Researcher: The target is a cystatin domain-containing protein: MSSIPDAEPARPWRPQDGPRPTVWTWPRTDRPALRVMSGGQWRHASVIARQDWADGTVRYQVEVDLRGDTATRIALYQWPQPGLAVARRSAHEPTQRVDETWQGDMPHRGPVEAGPRRSGESG
The starting binder is a nanobody: EVQLLESGGGEVQPGGSLRLSCAASGFTISDNPMSWYRQAPGKQREWVSYIDTDGTAWYAESVKGRFTISRDNAKNTLYLQMSSLRAEDTAVYYCAKTDKSTRHIDFGPPNMVWGQGTLVTVKP

Predicted complex (target, then binder):
Amino acid sequence: MSSIPDAEPARPWRPQDGPRPTVWTWPRTDRPALRVMSGGQWRHASVIARQDWADGTVRYQVEVDLRGDTATRIALYQWPQPGLAVARRSAHEPTQRVDETWQGDMPHRGPVEAGPRRSGESG
Amino acid sequence: EVQLLESGGGEVQPGGSLRLSCAASGFTISDNPMSWYRQAPGKQREWVSYIDTDGTAWYAESVKGRFTISRDNAKNTLYLQMSSLRAEDTAVYYCAKTDKSTRHIDFGPPNMVWGQGTLVTVKP
């Protein structure tokens, strides 16, 4: 068995990908966790959300320190892949977020209240 | 109980056509988003097409322009019309409904209700 490759990040959802993913979240105090291979080392990643895409893929939005420099970032990964492993499961049932803007496209970590939302936005 | 039964598979020559059917029971097909998936030997199950409750349809890039998803609400039946078939379309085809239950959402596949599948073989 060769070395495990670094985990491959996924791009955020876009309107041409079909309908918006179904998004599941956990209480902040009991999130699932993954280990993410980065730079030859397993990094701990707290799972913010699970996305179930219409194409049948599952993607996890995580908070992770990929470089070991204490700066965490939000990243999206398709599950499963060789560079991801389960670190911890939640004891809680997740909640579906039907009105959240869990865009894997949120580099600033918050809802965007731009004007085009009144047109039903992409999806 | 919710059940899905696929039919219409068979052997076909390249360039040929088939229509798959998925008879649904235990729920109203028009009230639920529905999907088709396929699984070729030795490969992971992959998404093919999706239709939402308002009739809007999406397709995987590999089948766009060749496959059409539709439904007949009076018969509670989902269809996949396949044309211009290629050898790489050979697979067991499954219809699926998203299970709205949240129980045991873990690091597995999406919660889905699946049919037993129907085999489509496109001869080389």
Where do they meet?

Modeller: Mostly along the target's strands and neighbouring loops. In the binder's CDR3, F107 sits in a largely hydrophobic pocket that includes target L34, Y60, W79 and V86, while I105 lies against target W24, R50 and P94. CDR2 covers target G18 and P19, and the framework meets target A54 to G56. Numbering is sequential along each chain, without an antibody scheme. Every structure and outcome here is a computed prediction, not a laboratory measurement.

Researcher: The first trial combines T102P and I105L. Both original residues touch target W24. How does it fare?

Modeller: It ranks higher and becomes the parent sequence, on which further swaps are made. P102 rests against target E93 and P94, while L105 keeps the isoleucine's partners and adds a backbone hydrogen bond to target R50. Proline may stiffen the loop and leucine may fit better, but their contributions cannot be separated here.

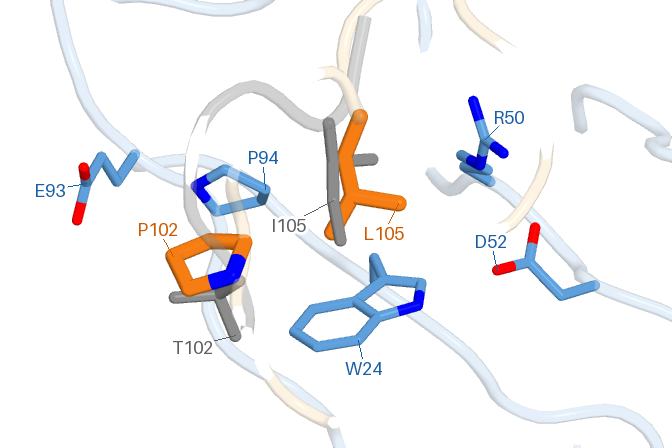
T102P and I105L beside target W24, R50, E93 and P94, with old side chains gray, new ones orange and target residues blue. Throughout, dashed lines are the polar contacts of just the one model drawn; some don't hold up in repeat predictions, and the text doesn't count them.

Researcher: What about F107L, replacing the ring among target L34, Y60, W79 and V86?

Modeller: Predicted affinity decreases sharply. No reliable pose emerges, so there are no new contacts to read. Leucine is still hydrophobic, but may be too small to fill the pocket.

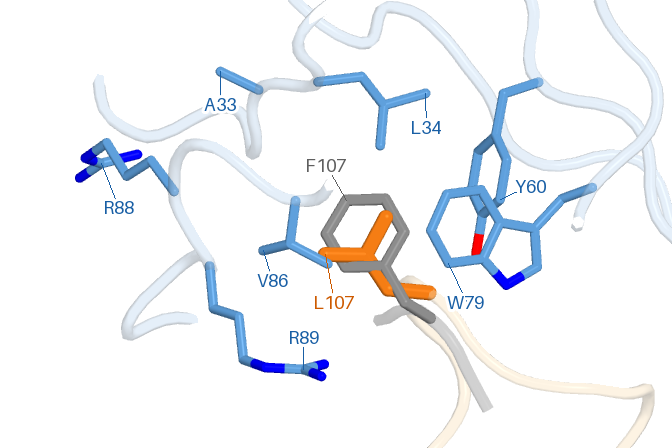
F107L among target L34, Y60, W79 and V86.

Researcher: T98R changes a CDR3 residue with no consistent target contact. What follows?

Modeller: The modelled interaction gets stronger, and the swap joins the parent sequence. R98 forms a salt bridge with target D52, suggesting that its length and charge reach a partner threonine cannot. Binder P102 also gains contact with target W24, and several backbone hydrogen bonds change.

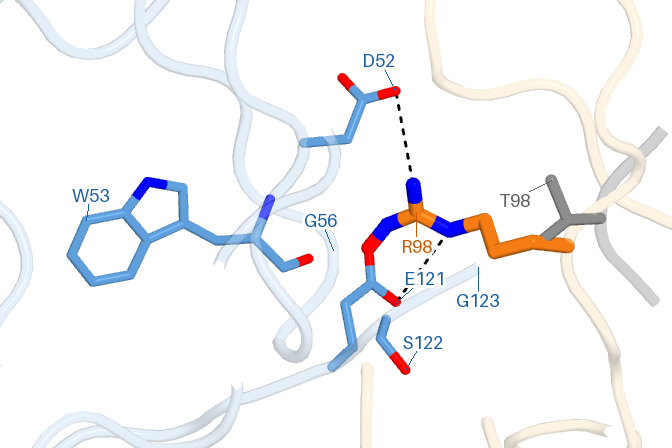
T98R near target D52, W53 and G56.

Researcher: And P102L with P110T? In CDR3, P102 touches target W24, E93 and P94, and P110 touches target D52 and V58.

Modeller: That pair ranks far lower. The binder shifts, L102 has no stable partner, and T110 only grazes the target. Losing two prolines may loosen the loop, though this trial cannot divide the blame.

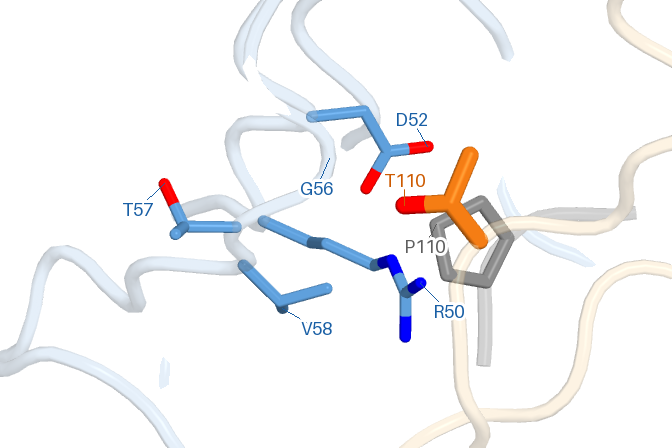
P110T beside target R50, D52, G56 and V58.

Researcher: S35, in CDR1, makes no lasting contact with the target. What does S35R do?

Modeller: The variant is predicted to bind much more weakly. Arginine finds no steady partner either, the pose moves, and binder Y50 loses target A54. The bulky side chain may disturb its own neighbours, but the contacts do not clearly explain so large a drop.

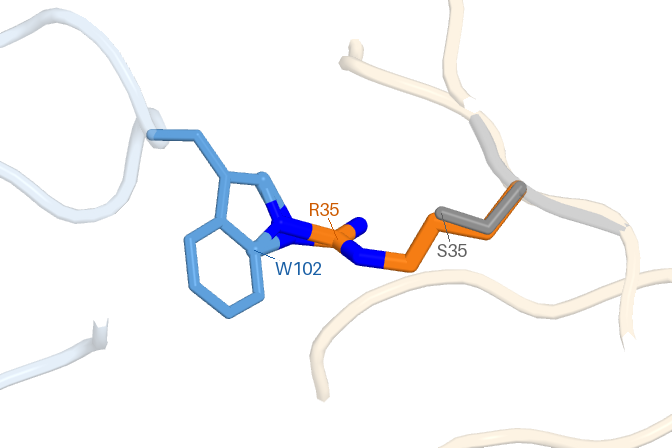
S35R near target W102, with the old binder overlaid on the new pose.

Researcher: Suppose Y59A comes with F107I. Y59 in CDR2 has no regular target contact, while F107 occupies the pocket.

Modeller: The design ranks far lower and cannot be placed confidently on the target. Losing the pocket ring is a plausible cause, but the pairing leaves the effect of Y59A unknown.

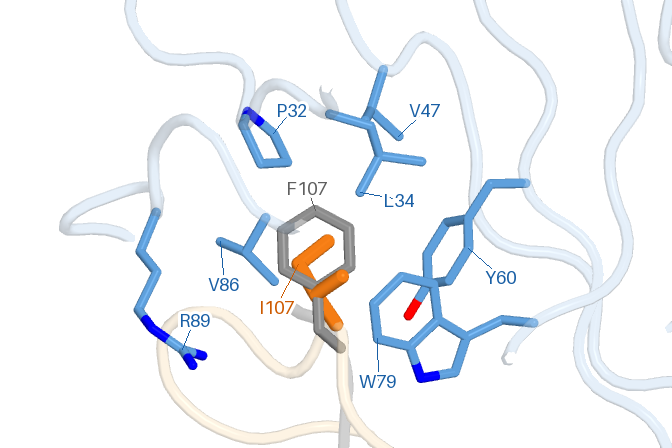
F107I among target P32, L34, V47, Y60 and W79.

Researcher: How does F107W do in that same pocket?

Modeller: The modelled interaction gets much weaker. Tryptophan keeps most of the pocket contacts but misses target V47, and in the shifted pose binder D106 loses target W26 and P32. The larger ring probably cannot settle in without displacing the loop.

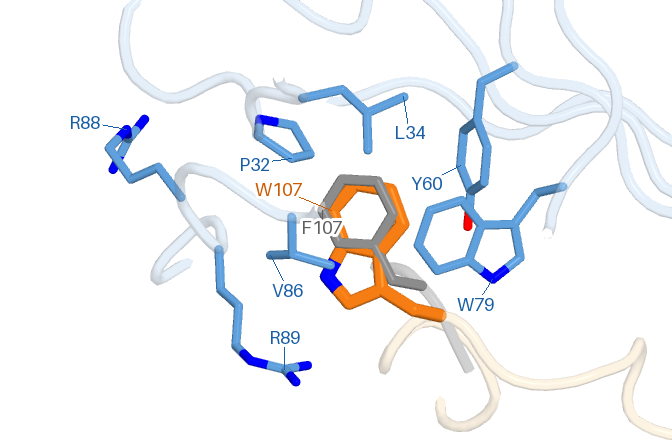
F107W among target L34, Y60, W79, V86 and R89.

Researcher: And F107I alone, replacing the pocket ring while keeping binder Y59?

Modeller: Predicted affinity again decreases steeply, with no dependable pose, so this swap is damaging enough by itself. Together, leucine, isoleucine and tryptophan suggest that the pocket needs phenylalanine's size and flat shape as well as its hydrophobicity.

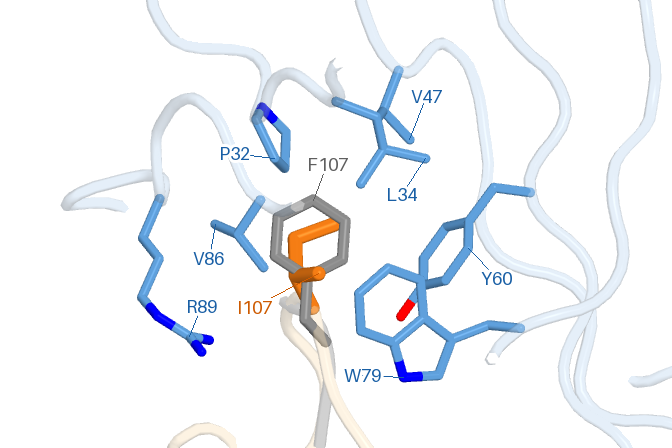
F107I beside target L34, V47, Y60, W79 and V86.

Researcher: Another trial pairs D52W with P109Q. Binder D52, in CDR2, brushes target P19, and P109, in CDR3, brushes target R50.

Modeller: It ranks far lower, and no trustworthy pose is found. Tryptophan could crowd the interface, or glutamine could relax a turn held by proline. Neither swap is isolated, and there are no contacts to settle the matter.

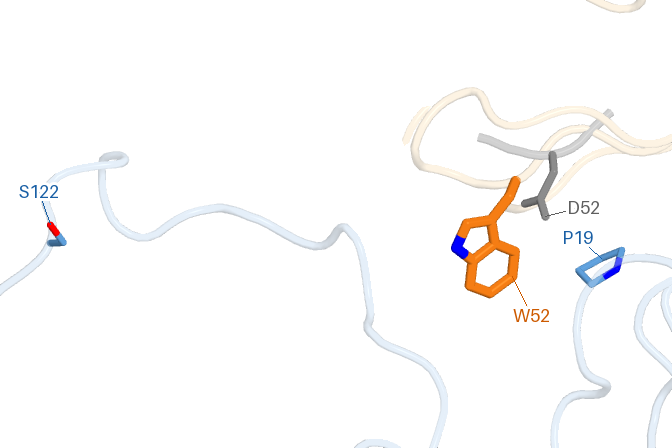
Binder swap D52W near target P19 and S122.

Researcher: What of P102H with D106Y? P102 lies on target W24, E93 and P94. D106, also in CDR3, touches target W26, P32 and R89 and hydrogen bonds to the backbone of target S90.

Modeller: Predicted binding is much weaker. Y106 keeps those neighbours and adds hydrogen bonds, but H102 disengages, the pose shifts, and binder F107 loses target P32 and V47. The local gains may come at the cost of seating the pocket ring.

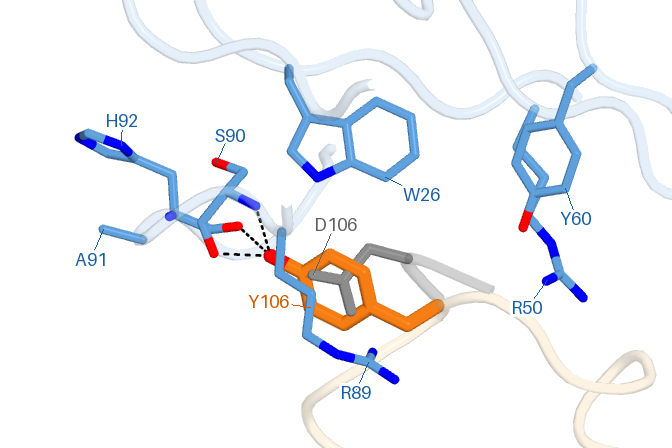
D106Y beside target W26, R50, Y60, R89, S90 and H92.

Researcher: T56W puts a large ring at a CDR2 position without a steady target partner. Does the ranking move?

Modeller: It stays about level, so the parent sequence is unchanged. W56 lies against target R117 and R118, while the pose shifts and binder R98 loses its salt bridge. The gain and loss may offset each other.

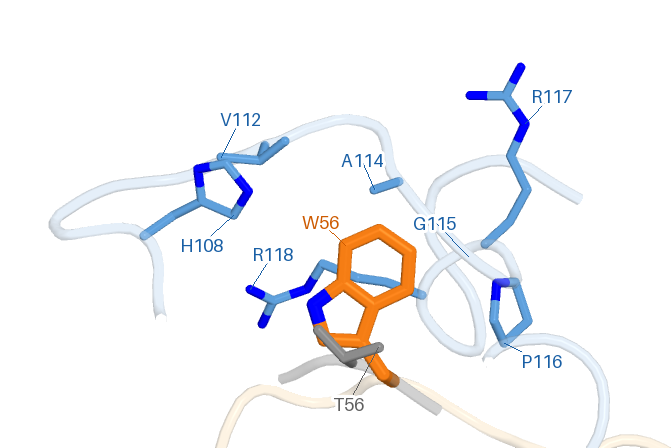
T56W near target P116, R117 and R118.

Researcher: Consider Y50R with L105K. Binder Y50, in CDR2, covers target P19 and A54, and L105 lies against target W24, R50 and P94.

Modeller: Predicted affinity decreases greatly. The binder moves, its new arginine holds no contact, and K105 only skims target R50. Both swaps trade a packing surface for a flexible positive side chain, and lysine may be repelled by that target arginine. Either could be responsible.

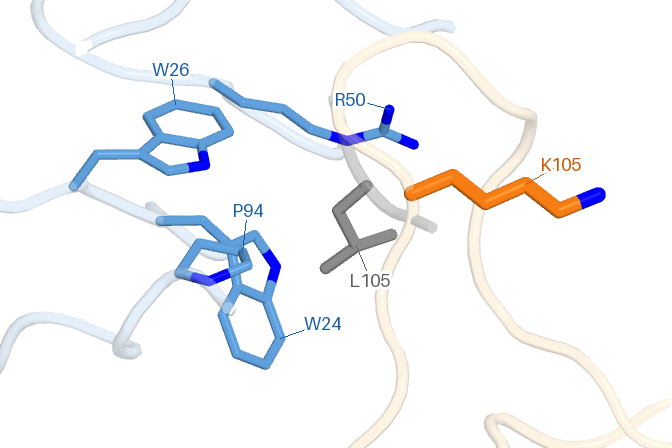
L105K beside target W24, W26, R50 and P94.

Researcher: And Y50K with R98A? That replaces the same tyrosine and the arginine paired with target D52.

Modeller: This ranks far below the parent sequence. In an altered pose, K50 makes only glancing contact with target P19 and A54, and A98 has no stable partner. Lost ring packing and lost polar contact may both contribute.

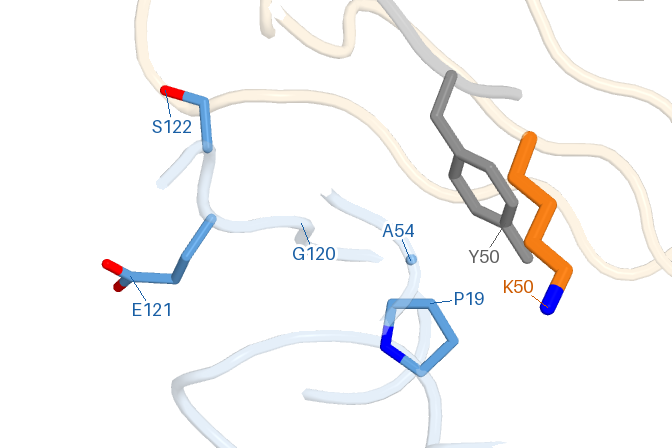
Y50K near target P19 and A54.

Researcher: K100 in CDR3 lightly touches target W24 and Q96. What happens with K100Y?

Modeller: The design is predicted to bind more tightly and becomes the parent sequence. The pose adjusts, and Y100 settles against target T22. A rigid ring probably offers this strand a better packing surface than a mobile lysine does.

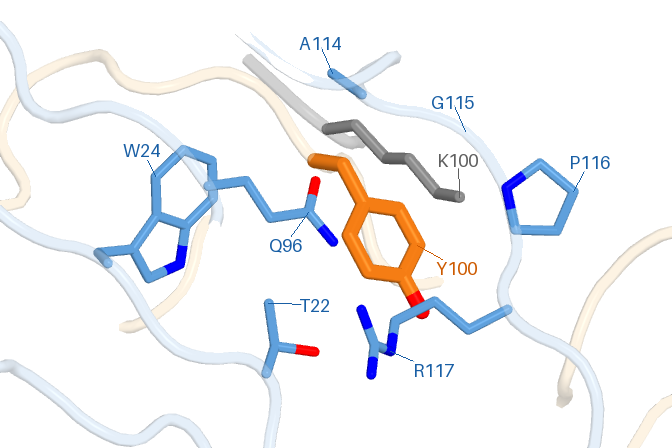
K100Y near target T22, W24 and Q96.

Researcher: Then R98L with Y100K? In the current pose, R98 hydrogen bonds to the backbone of target W53, and Y100 contacts target T22.

Modeller: The modelled interaction becomes far weaker. Both new side chains merely brush the target, and binder D106 loses target W26 and P32. Restoring lysine undoes the previous gain, and leucine's side chain cannot hydrogen bond, which probably adds to the cost.

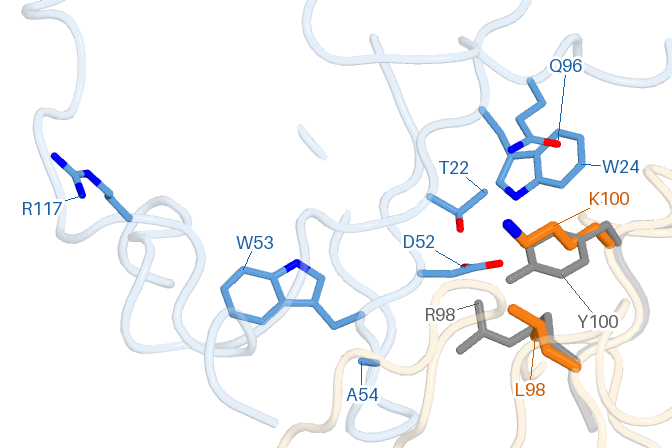
R98L and Y100K near target T22, W24, D52 and W53.

Researcher: How about L105M? Leucine touches target W24, R50 and P94, and its backbone hydrogen bonds to target R50 and Y60.

Modeller: It ranks lower. Methionine keeps the packing partners but loses the bond to target Y60, and binder D106 slips off target P32. The more flexible side chain may position the backbone less precisely.

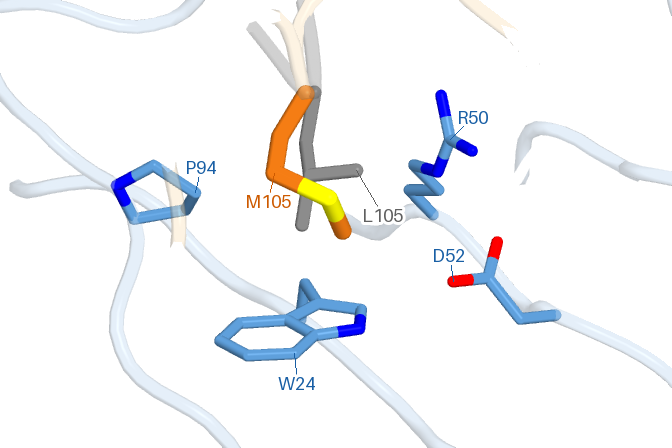
L105M beside target W24, R50 and P94.

Researcher: What does D106I do, given the aspartate's contacts with target W26, P32, R89 and S90?

Modeller: Predicted affinity decreases by a wide margin. Isoleucine keeps target W26 and P32 but loses R89 and S90. Its backbone bonds to target R50 and Y60 instead, while binder L105 loses packing against target W24 and R50. A small acidic group probably suits this spot, beside a positive arginine and an available backbone hydrogen bond donor.

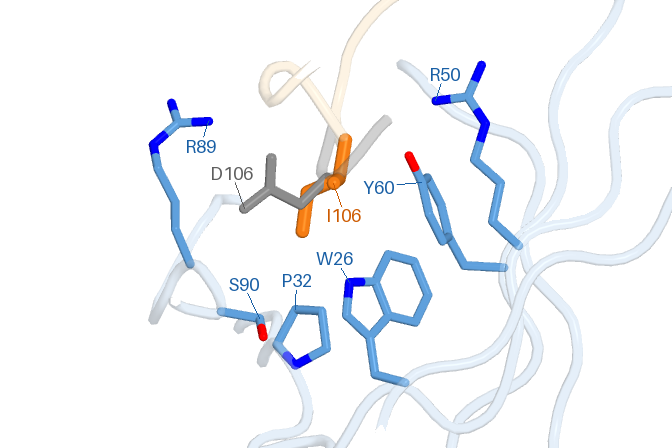
D106I among target W26, P32, R89 and S90.

Researcher: And P102L by itself, replacing the proline against target W24, E93 and P94?

Modeller: It is predicted to bind far more weakly. L102 makes no sustained contact and binder Y100 loses target T22, although binder R103 gains a salt bridge with target E93. Since histidine also disengages here, proline's compact ring and constrained backbone seem to matter.

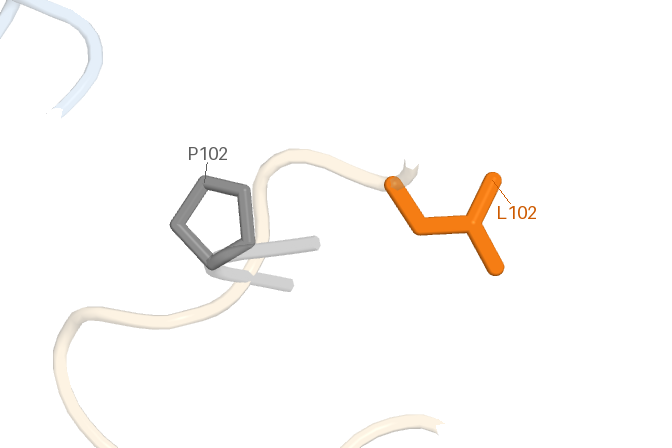
P102L with the old binder overlaid on the new pose and no target residue close enough to draw.

Researcher: Which design ranks highest overall?

Modeller: The one carrying T98R, K100Y, T102P and I105L. It ranks far above the start and has a confidently predicted interface. Its sequence is: EVQLLESGGGEVQPGGSLRLSCAASGFTISDNPMSWYRQAPGKQREWVSYIDTDGTAWYAESVKGRFTISRDNAKNTLYLQMSSLRAEDTAVYYCAKRDYSPRHLDFGPPNMVWGQGTLVTVKP

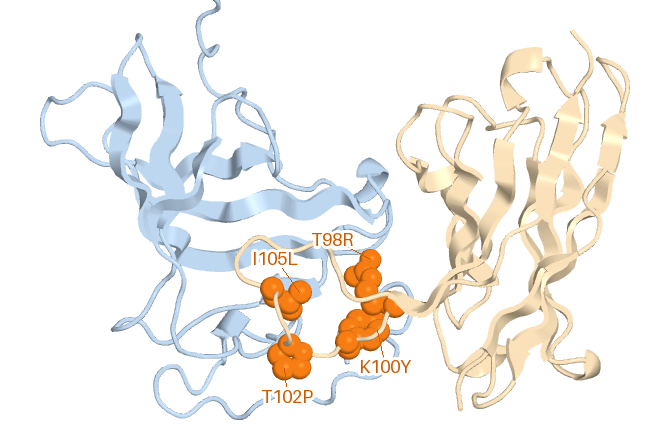
The whole final complex, with the target pale blue, the binder pale orange and side chains that differ from the start as orange spheres.

Researcher: So what does this target want from a binder?

Modeller: The predictions favor a closely fitted CDR3. Phenylalanine at 107 fills the hydrophobic pocket, flanked by leucine at 105 against target W24, R50 and P94 and aspartate at 106 beside target R89 and S90. They also favor proline at 102, tyrosine at 100 against target T22, and a long hydrogen bond donor, arginine, at 98 near target D52 and W53. Binder Y50, P109 and P110 seem worth keeping, though that evidence comes only from paired swaps.

They argue against an aliphatic or larger side chain at 107, methionine or lysine at 105, bulky replacements at 102 or 106, and arginine at 35. At the centre of this site, shape appears to count as much as chemistry, and even conservative swaps can lower predicted affinity.